User: The target is a fibronectin type-III domain-containing protein from Enterococcus, possibly just one domain of it: MAPDAPSIEVTAGDGKVSYKLTDPSGASDITGYKILYRTGSAIFTEKEVTTKTGDISGLTNGSEYEFKAQTKNEIGYGKESAIVKITPTPA

The starting design is an antibody Fv: VH: QVQLQQPGAEVVKPGASVRLSCKASGYTFTDYYMNWVKQRPGQGLEWIGNIRPYNGDENHNEKFKSKATLTADTSSSTAYMQLSSLTSDDSAVYYCARGTFSQYNFEYWGQGTTLTVSS VL: DVQMTQSPASLSVSVGETVTITCRASENIDNYLAWYQQKQGKSPQLLVYAASKLHAGVPSRFSGSGSGTQYSLKINSLQSEDFGSYYCQHNYIYPLTFGSGTKLEIK

Co-folded model of the target and the binder:
Amino acid sequence: MAPDAPSIEVTAGDGKVSYKLTDPSGASDITGYKILYRTGSAIFTEKEVTTKTGDISGLTNGSEYEFKAQTKNEIGYGKESAIVKITPTPA
Amino acid sequence: QVQLQQPGAEVVKPGASVRLSCKASGYTFTDYYMNWVKQRPGQGLEWIGNIRPYNGDENHNEKFKSKATLTADTSSSTAYMQLSSLTSDDSAVYYCARGTFSQYNFEYWGQGTTLTVSS
Amino acid sequence: DVQMTQSPASLSVSVGETVTITCRASENIDNYLAWYQQKQGKSPQLLVYAASKLHAGVPSRFSGSGSGTQYSLKINSLQSEDFGSYYCQHNYIYPLTFGSGTKLEIK
Repeated sequence: MAPDAPSIEVTAGDGKVSYKLTDPSGASDITGYKILYRTGSAIFTEKEVTTKTGDISGLTNGSEYEFKAQTKNEIGYGKESAIVKITPTPA
Repeated sequence: QVQLQQPGAEVVKPGASVRLSCKASGYTFTDYYMNWVKQRPGQGLEWIGNIRPYNGDENHNEKFKSKATLTADTSSSTAYMQLSSLTSDDSAVYYCARGTFSQYNFEYWGQGTTLTVSS
Repeated sequence: DVQMTQSPASLSVSVGETVTITCRASENIDNYLAWYQQKQGKSPQLLVYAASKLHAGVPSRFSGSGSGTQYSLKINSLQSEDFGSYYCQHNYIYPLTFGSGTKLEIK
């Protein structure tokens, strides 16, 4: 089966957002993650990542972004996390 | 190497239904939306909709919502589009397409299936 | 829905000329715009994404520009292999929509 949803925590940076993922309870054989993010009503941008912490760069300071994540195993990507909101801010 | 394989041609009668296929290879089929695009002879491109194969999440152009049904078979890595109640207006080339990082910049296209609706 | 108004509908030009094709979106699409080339009888091919970024393998004579609602594709020193049709497409909100296309023909 594909995995349950991870949880995602985000921290605002200058033109970027730092993320921290927590694996869903009971998950095994995780091979990766997907971060989904957007501002306004735009279609979500998706980024594949292999680590539970990292940065999403190239974001507009002052714009509120929505973030969510998925966990991947050999079956594929699973359920989406809840959305968290954050606004990048100048240093 | 990502490849999207489509049959070259389909001929069907008005009023019938047809199911067009798009077999994906070279990537994890369930990870990405599969998009469908219509092009009538000598005309531009129209986005029909997309489907995410694992969870069945779909987005449709309202213009095609009653015409096109999107499905995916994860065991064969094949996306399908069924077109119903066919008329001559449905005669077109139909492409499947997949994005990359941004998923909506269609980097990979099938070769297209030419559908002819003829009595 | 976001409407894409593409112009011109066609151009008749010679090899070596510089061509500009424009697209206007009915609302801000925030650089969520791609350009495609389609040669006769072939599938479309991605040229430009995010308004100005060249897709891998695309010659540097192609460039995209614009912001907000106004976008352009420029082809410097047109080559014989550049004839065909060109389409813009936004990927900002659903539904995705294409411009009506520009047919680039040899003079």

How does it sit on the target?

Advisor: Every structure and outcome here is computed, with nothing measured in an experiment. Numbering is sequential along each chain, and "heavy" or "light" marks antibody residues.

In CDR-L3, light Tyr92, Ile93 and Tyr94 rest against target Ala42, Ser41 and Ile43 respectively, and light Tyr92 shares a backbone hydrogen bond with target Ile43. In CDR-H3, heavy Phe101 meets target Glu46, and heavy Tyr104 meets target Ile43. Heavy Asp31 lies against target Tyr77 and forms a salt bridge with target Lys72, while heavy Arg52 pairs with target Glu80. Each also has a like charge nearby, target Glu48 and Lys34 respectively. This design is the initial reference, the running best against which mutations are judged.

User: What do heavy Thr28Glu, light Tyr32Trp and light Tyr94Met do?

Advisor: Predicted binding is weaker. In the reference, heavy Thr28 has no lasting partner on the target, light Tyr32 grazes target Thr45, and light Tyr94 leans on target Ile43. The variant's pose is uncertain, and no single mutation can be blamed.

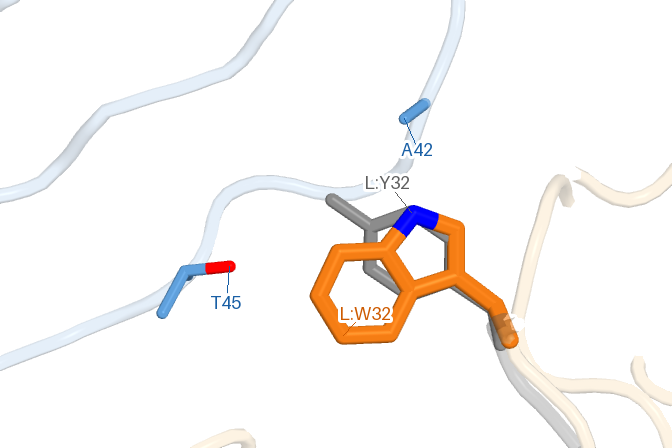
Light Tyr32Trp overlaid on the reference pose, with the old side chain gray, the new one orange, and target Ala42 and Thr45 blue. Throughout, dashed lines are the polar contacts of just the one model drawn; the discussion ignores those that don't recur across predictions.

User: How about heavy Tyr32Phe, heavy Arg52His and light Asn91Gly?

Advisor: They weaken predicted binding. Heavy Tyr32 and light Asn91 only brush target Glu48 and Ile43 respectively. Histidine, shorter than arginine and mostly neutral, probably cannot keep the salt bridge to target Glu80, though no reliable pose confirms this.

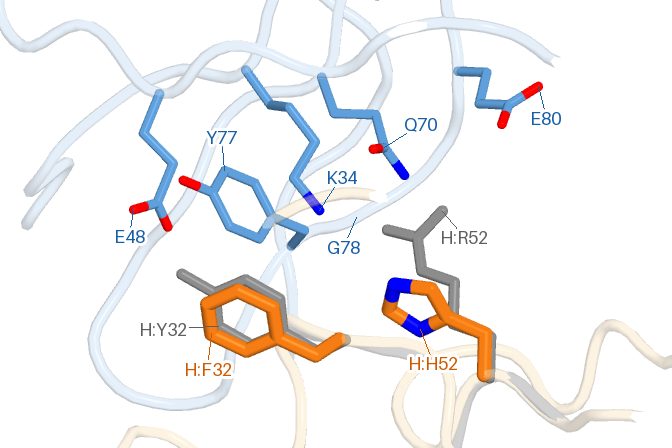
Heavy Arg52His and Tyr32Phe overlaid on the reference pose, near target Lys34, Glu48 and Glu80.

User: And heavy Tyr54Ile?

Advisor: Predicted binding is about the same, so the reference stays. This CDR-H2 tyrosine skims target Ala2, Ile75 and Tyr77, suggesting there is little to lose. The isoleucine cannot be placed with confidence.

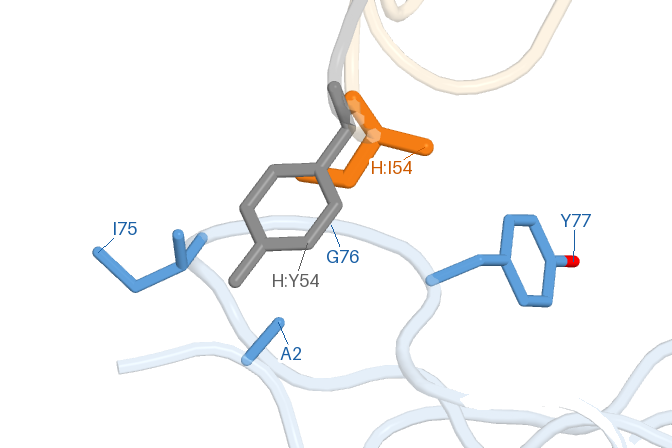
Heavy Tyr54Ile overlaid on the reference pose, beside target Ala2, Ile75 and Tyr77.

User: What about heavy Gln103Thr?

Advisor: It leaves predicted binding essentially unchanged and is not kept. The CDR-H3 glutamine has no consistent target partner, and the threonine's placement is unresolved.

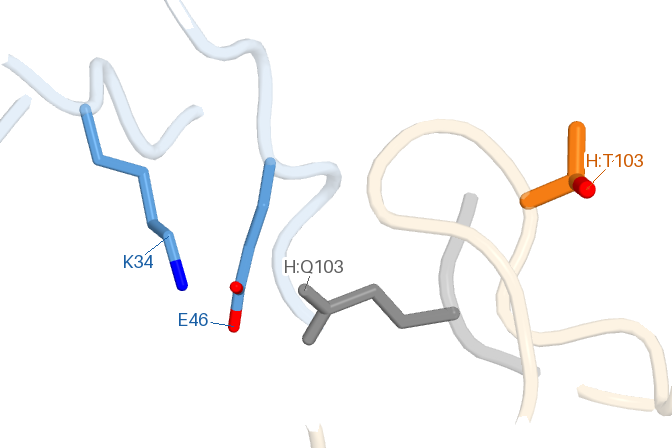
Heavy Gln103Thr overlaid on the reference pose, with target Lys34 and Glu46.

User: What comes of heavy Thr28His, Tyr33His and Arg52Asn?

Advisor: This trial gives weaker predicted binding. Heavy Thr28 has no stable contact to lose, and heavy Tyr33 only grazes target Glu46. Removing the charge that pairs with target Glu80 is again a plausible cause, but the pose is unreliable and the mutations come together.

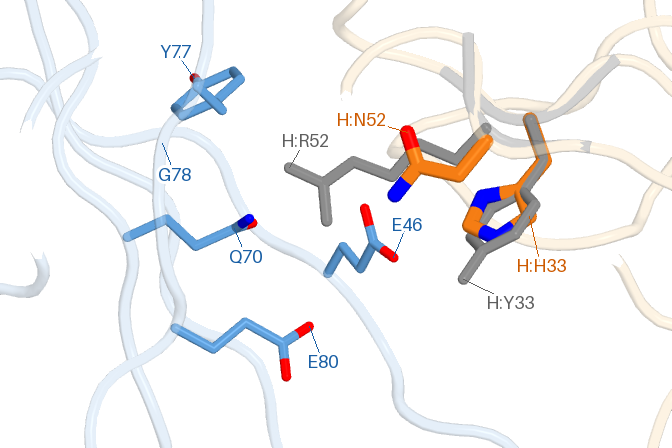
Heavy Arg52Asn and Tyr33His overlaid on the reference pose, near target Glu46, Gln70 and Glu80.

User: And heavy Tyr32Gln?

Advisor: Binding is predicted to be weaker. This CDR-H1 tyrosine hardly reaches target Glu48 and the variant has no dependable pose, so the contacts do not explain the loss.

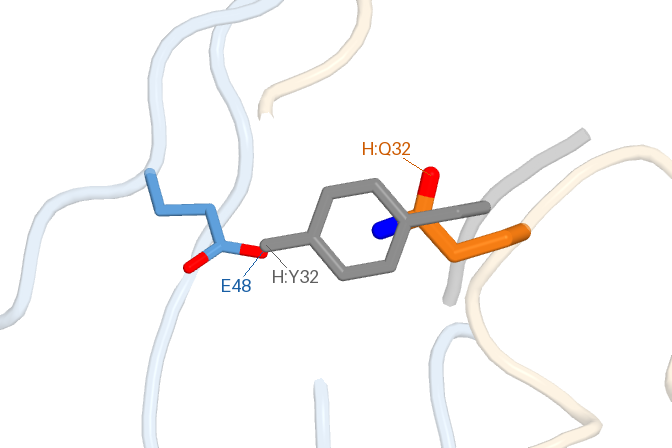
Heavy Tyr32Gln beside target Glu48.

User: How do light Tyr92Asn, Tyr94Val and Leu96Ile fare?

Advisor: Predicted binding weakens. The tyrosines cover target Ala42 and Ile43, while light Leu96 just reaches the latter. Smaller side chains may cover this nonpolar patch less well, although their placement is uncertain.

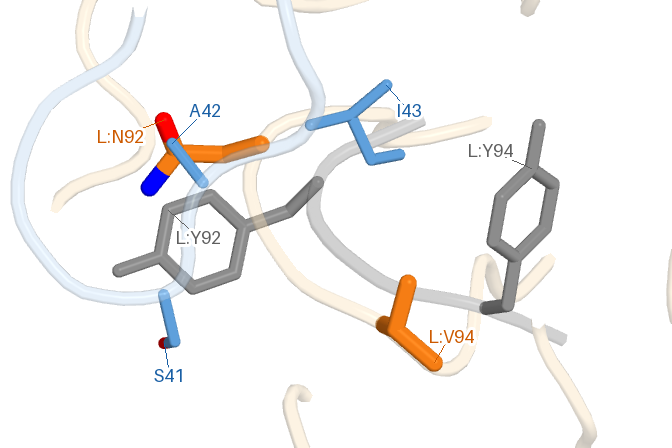
Light Tyr92Asn and Tyr94Val with target Ser41, Ala42 and Ile43.

User: What does heavy Thr30Ile do?

Advisor: Predicted binding hardly moves, and the mutation is not kept. The CDR-H1 threonine makes only glancing contact with target Ile75. Isoleucine offers more nonpolar surface, but the pose is too uncertain to show whether it is used.

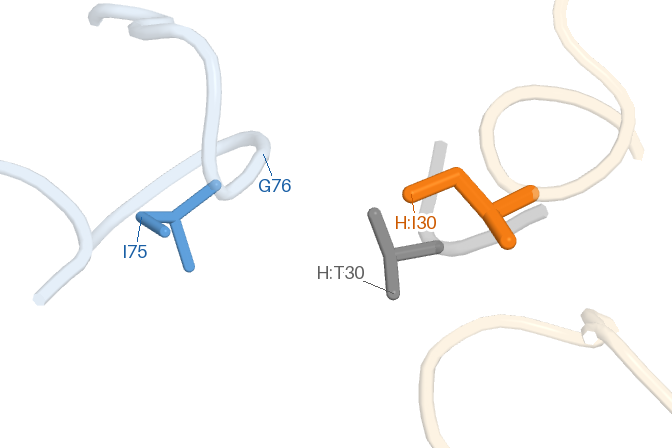
Heavy Thr30Ile beside target Ile75 and Gly76.

User: What about light Asn91Pro, Tyr92Ile and Tyr94Phe?

Advisor: The prediction is weaker binding, so the starting design remains the reference. All three original residues touch target Ile43, light Asn91 only faintly. Proline could distort the neighboring backbone hydrogen bond, but without a trustworthy pose that is conjecture.

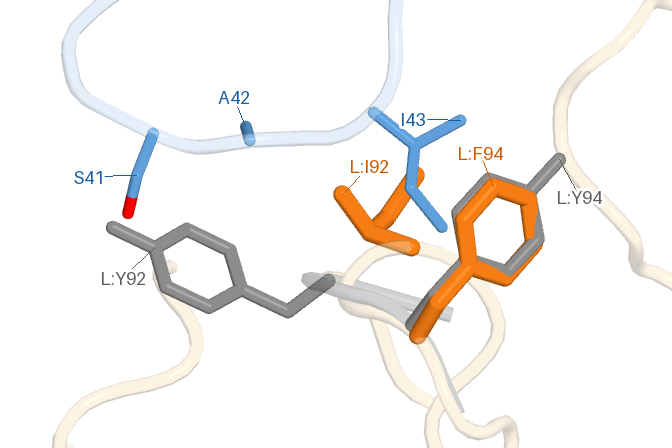
Light Tyr92Ile and Tyr94Phe overlaid on the reference pose, with target Ser41, Ala42 and Ile43.

User: And light Tyr32Arg?

Advisor: Predicted binding is much stronger, and this variant becomes the reference. Where the CDR-L1 tyrosine only grazes target Thr45, the arginine makes a hydrogen bond to the backbone of target Ile43. A long, flexible side chain tipped with hydrogen-bond donors seems well suited to the exposed oxygens along this stretch.

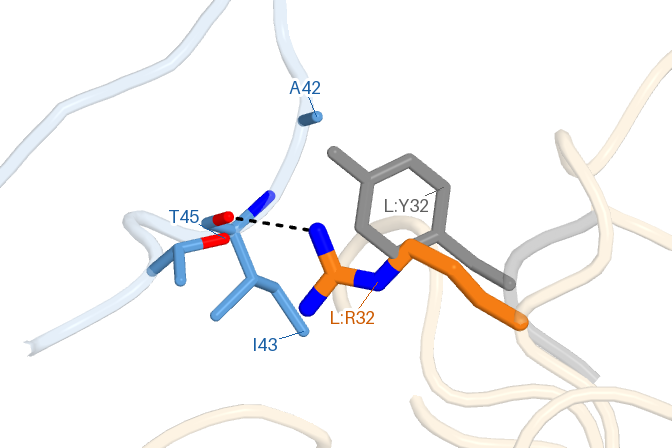
Light Tyr32Arg with target Ala42, Ile43 and Thr45.

User: What happens with heavy Asp31Tyr, light Ile93Arg and light Leu96Tyr?

Advisor: Against the new reference, predicted binding is weaker. Heavy Tyr31 rests on target Lys72 and Gly76, giving up the aspartate's salt bridge and its contact with target Tyr77. Light Arg93 still meets target Ser41, light Tyr96 settles against target Ile43, and light Arg32 gains a hydrogen bond to target Thr45, but heavy Phe101 leaves target Glu46. The losses may outweigh the gains, though the trial cannot separate the mutations.

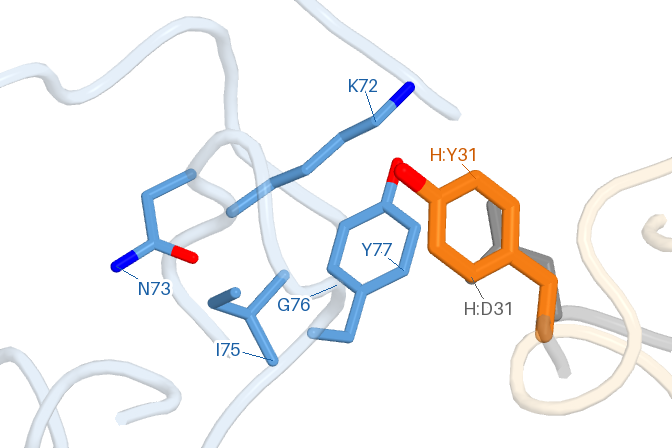
Heavy Asp31Tyr near target Lys72, Gly76 and Tyr77.

User: How about heavy Tyr54Phe?

Advisor: There is no clear change in predicted binding, so the reference holds. Its tyrosine now lies against target Ala2 and Tyr77. Phenylalanine keeps both and adds target Gly78, while light Arg32 picks up a hydrogen bond to target Thr45. The tyrosine's hydroxyl appears to contribute little.

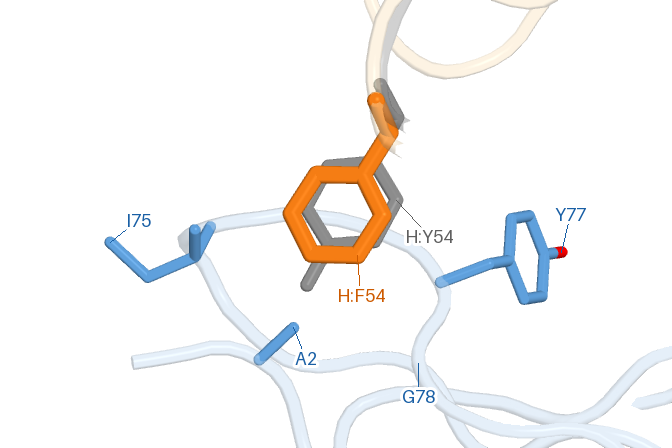
Heavy Tyr54Phe with target Ala2, Tyr77 and Gly78.

User: And light Arg32Phe?

Advisor: It weakens predicted binding. The hydrogen bond to the backbone of target Ile43 disappears, and the ring only skims target Ile43 and Thr45. Phenylalanine's side chain has no donor, which fits the idea that this site rewards polar contacts.

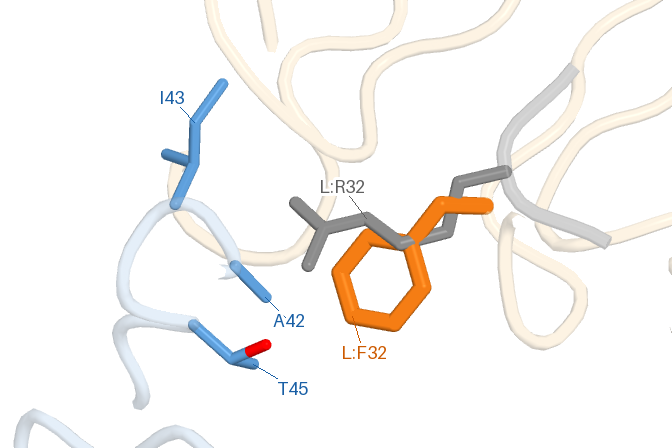
Light Arg32Phe beside target Ala42, Ile43 and Thr45.

User: What comes of heavy Tyr54Gln?

Advisor: Binding is predicted to be far stronger, and the mutation joins light Arg32 in the reference. The ring's contacts with target Ala2 and Tyr77 give way to a hydrogen bond from glutamine to the backbone of target Gly78. Heavy Asp31 also gains a hydrogen bond to the backbone of target Tyr77, while losing its salt bridge with target Lys72. Since isoleucine and phenylalanine change little here, the benefit probably comes from a flexible amide that can reach the loop's backbone.

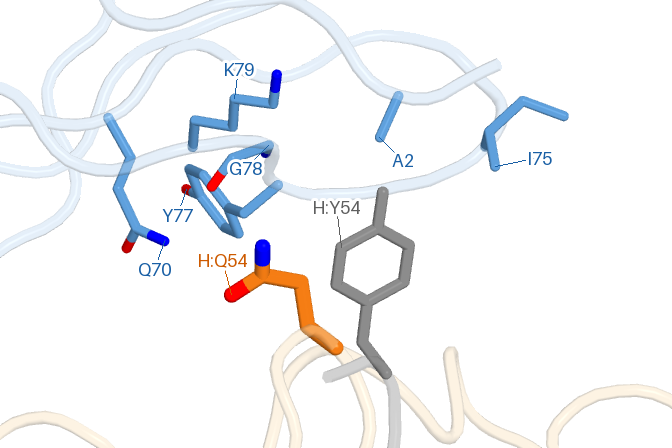
Heavy Tyr54Gln near target Ala2, Tyr77 and Gly78.

User: How do heavy Thr30Ile, light Asn91Leu and light Leu96Val fare?

Advisor: Together they strengthen predicted binding, and all three enter the reference. Heavy Ile30 nestles against target Ile75 and Gly76, where threonine only brushes the former. Both light positions remain in faint contact with target Ile43. Heavy Asp31 regains its salt bridge with target Lys72, and heavy Phe101 trades its packing against target Lys34, Glu46 and Glu48 for contact with target Ile43 and a backbone hydrogen bond with target Glu46. Heavy Thr30Ile alone makes little difference on the starting design, so the gain may depend on the light mutations or on those already kept.

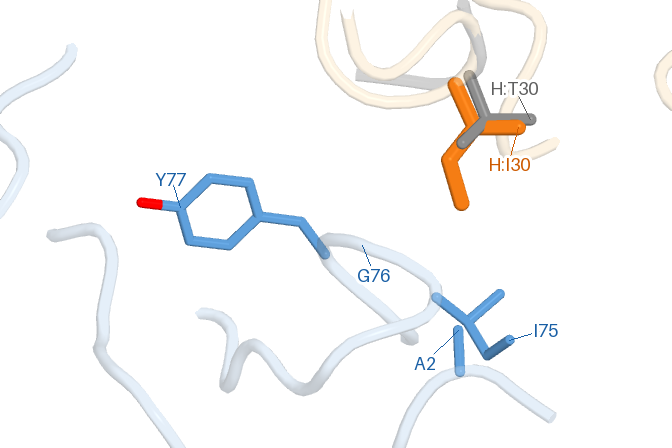
Heavy Thr30Ile with target Ile75, Gly76 and Tyr77.

User: What about light Arg32Trp?

Advisor: Predicted binding becomes much weaker. In this reference the arginine hydrogen-bonds to both target Thr45 and the backbone of target Ile43. A bulky, rigid ring with a single donor probably cannot reproduce that arrangement, though the variant's pose is unresolved.

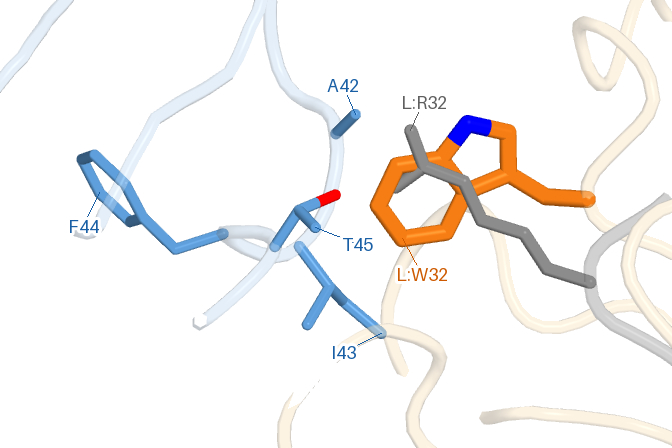
Light Arg32Trp near target Ala42, Ile43, Phe44 and Thr45.

User: And heavy Tyr104Phe?

Advisor: Predicted binding stays about level, and the tyrosine is retained. Its hydrogen bond to target Thr45 is replaced by ring contact with the same residue. Heavy Phe101 regains packing against target Glu46, while light Arg32 loses its bond to the backbone of target Ile43. These changes may offset one another, and neither hydrogen bond looks indispensable.

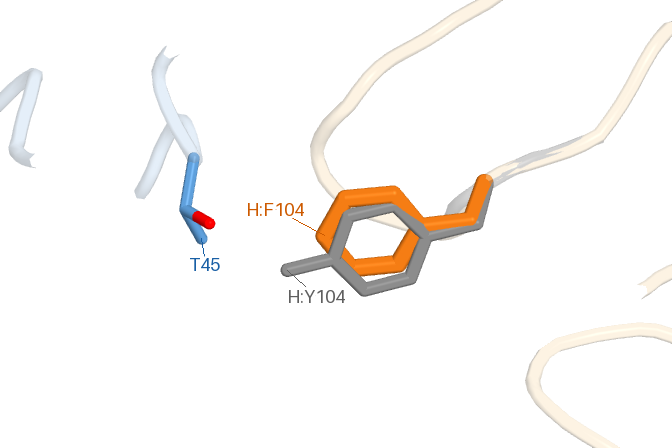
Heavy Tyr104Phe beside target Thr45.

User: What do heavy Phe101Glu, light Ile93Gln and light Tyr94Leu do?

Advisor: They make predicted binding far weaker. The glutamate holds no lasting contact, losing the phenylalanine's packing against target Ile43 and the backbone bond with target Glu46, whose negative charge may repel it. Light Gln93 hydrogen-bonds to target Ser41 instead of resting on it, and light Leu94 still covers target Ile43. Elsewhere, heavy Ile30 and Asp31 lose packing against target Gly76 and Tyr77 respectively, heavy Gln54 gains a bond to the backbone of target Tyr77, and heavy Tyr104 swaps its bond to target Thr45 for contact with target Ile43. Heavy Phe101Glu is a likely contributor, but it is not tested alone.

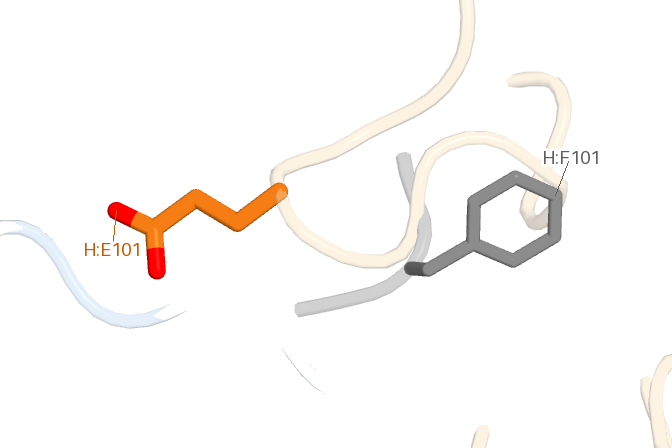
Heavy Phe101Glu with the reference antibody overlaid on the variant's pose, and no target residue near enough to draw.

User: Which design is best overall?

Advisor: It carries heavy Thr30Ile and Tyr54Gln with light Tyr32Arg, Asn91Leu and Leu96Val. Its predicted binding is far stronger than the starting design's, and its interface is modelled with confidence.

Its sequence is: VH: QVQLQQPGAEVVKPGASVRLSCKASGYTFIDYYMNWVKQRPGQGLEWIGNIRPQNGDENHNEKFKSKATLTADTSSSTAYMQLSSLTSDDSAVYYCARGTFSQYNFEYWGQGTTLTVSS VL: DVQMTQSPASLSVSVGETVTITCRASENIDNRLAWYQQKQGKSPQLLVYAASKLHAGVPSRFSGSGSGTQYSLKINSLQSEDFGSYYCQHLYIYPVTFGSGTKLEIK

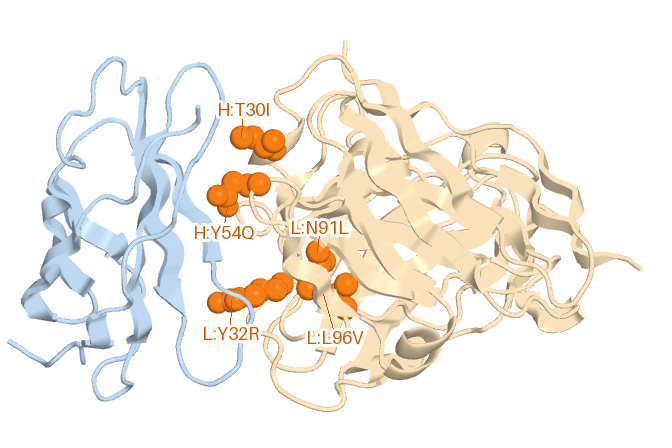
The whole final complex, with the target pale blue, the antibody pale orange, and side chains that differ from the start as orange spheres.

User: So what does this target want from a binder?

Advisor: The predictions favor flexible polar side chains that reach exposed target backbone. The clearest cases are arginine at light 32, bonding to target Ile43 and Thr45, and glutamine at heavy 54, bonding to target Gly78.

They also favor nonpolar cover over target Ser41 to Ile43, supplied by heavy Phe101 and light Tyr92, Ile93 and Tyr94, with heavy Ile30 covering target Ile75 and Gly76. Matched charges complete the interface: heavy Asp31 pairs with target Lys72, and heavy Arg52 with target Glu46 and Glu80 while hydrogen-bonding to target Gln70. These preferences are less certain because they rest on contacts and combined mutations. Heavy 104 accepts either tyrosine or phenylalanine against target Thr45.

The predictions argue against aromatic rings at light 32 and glutamine at heavy 32. More tentatively, they discourage removing the charges at heavy 31 and 52, replacing the tyrosines at light 92 and 94, or placing an acid at heavy 101.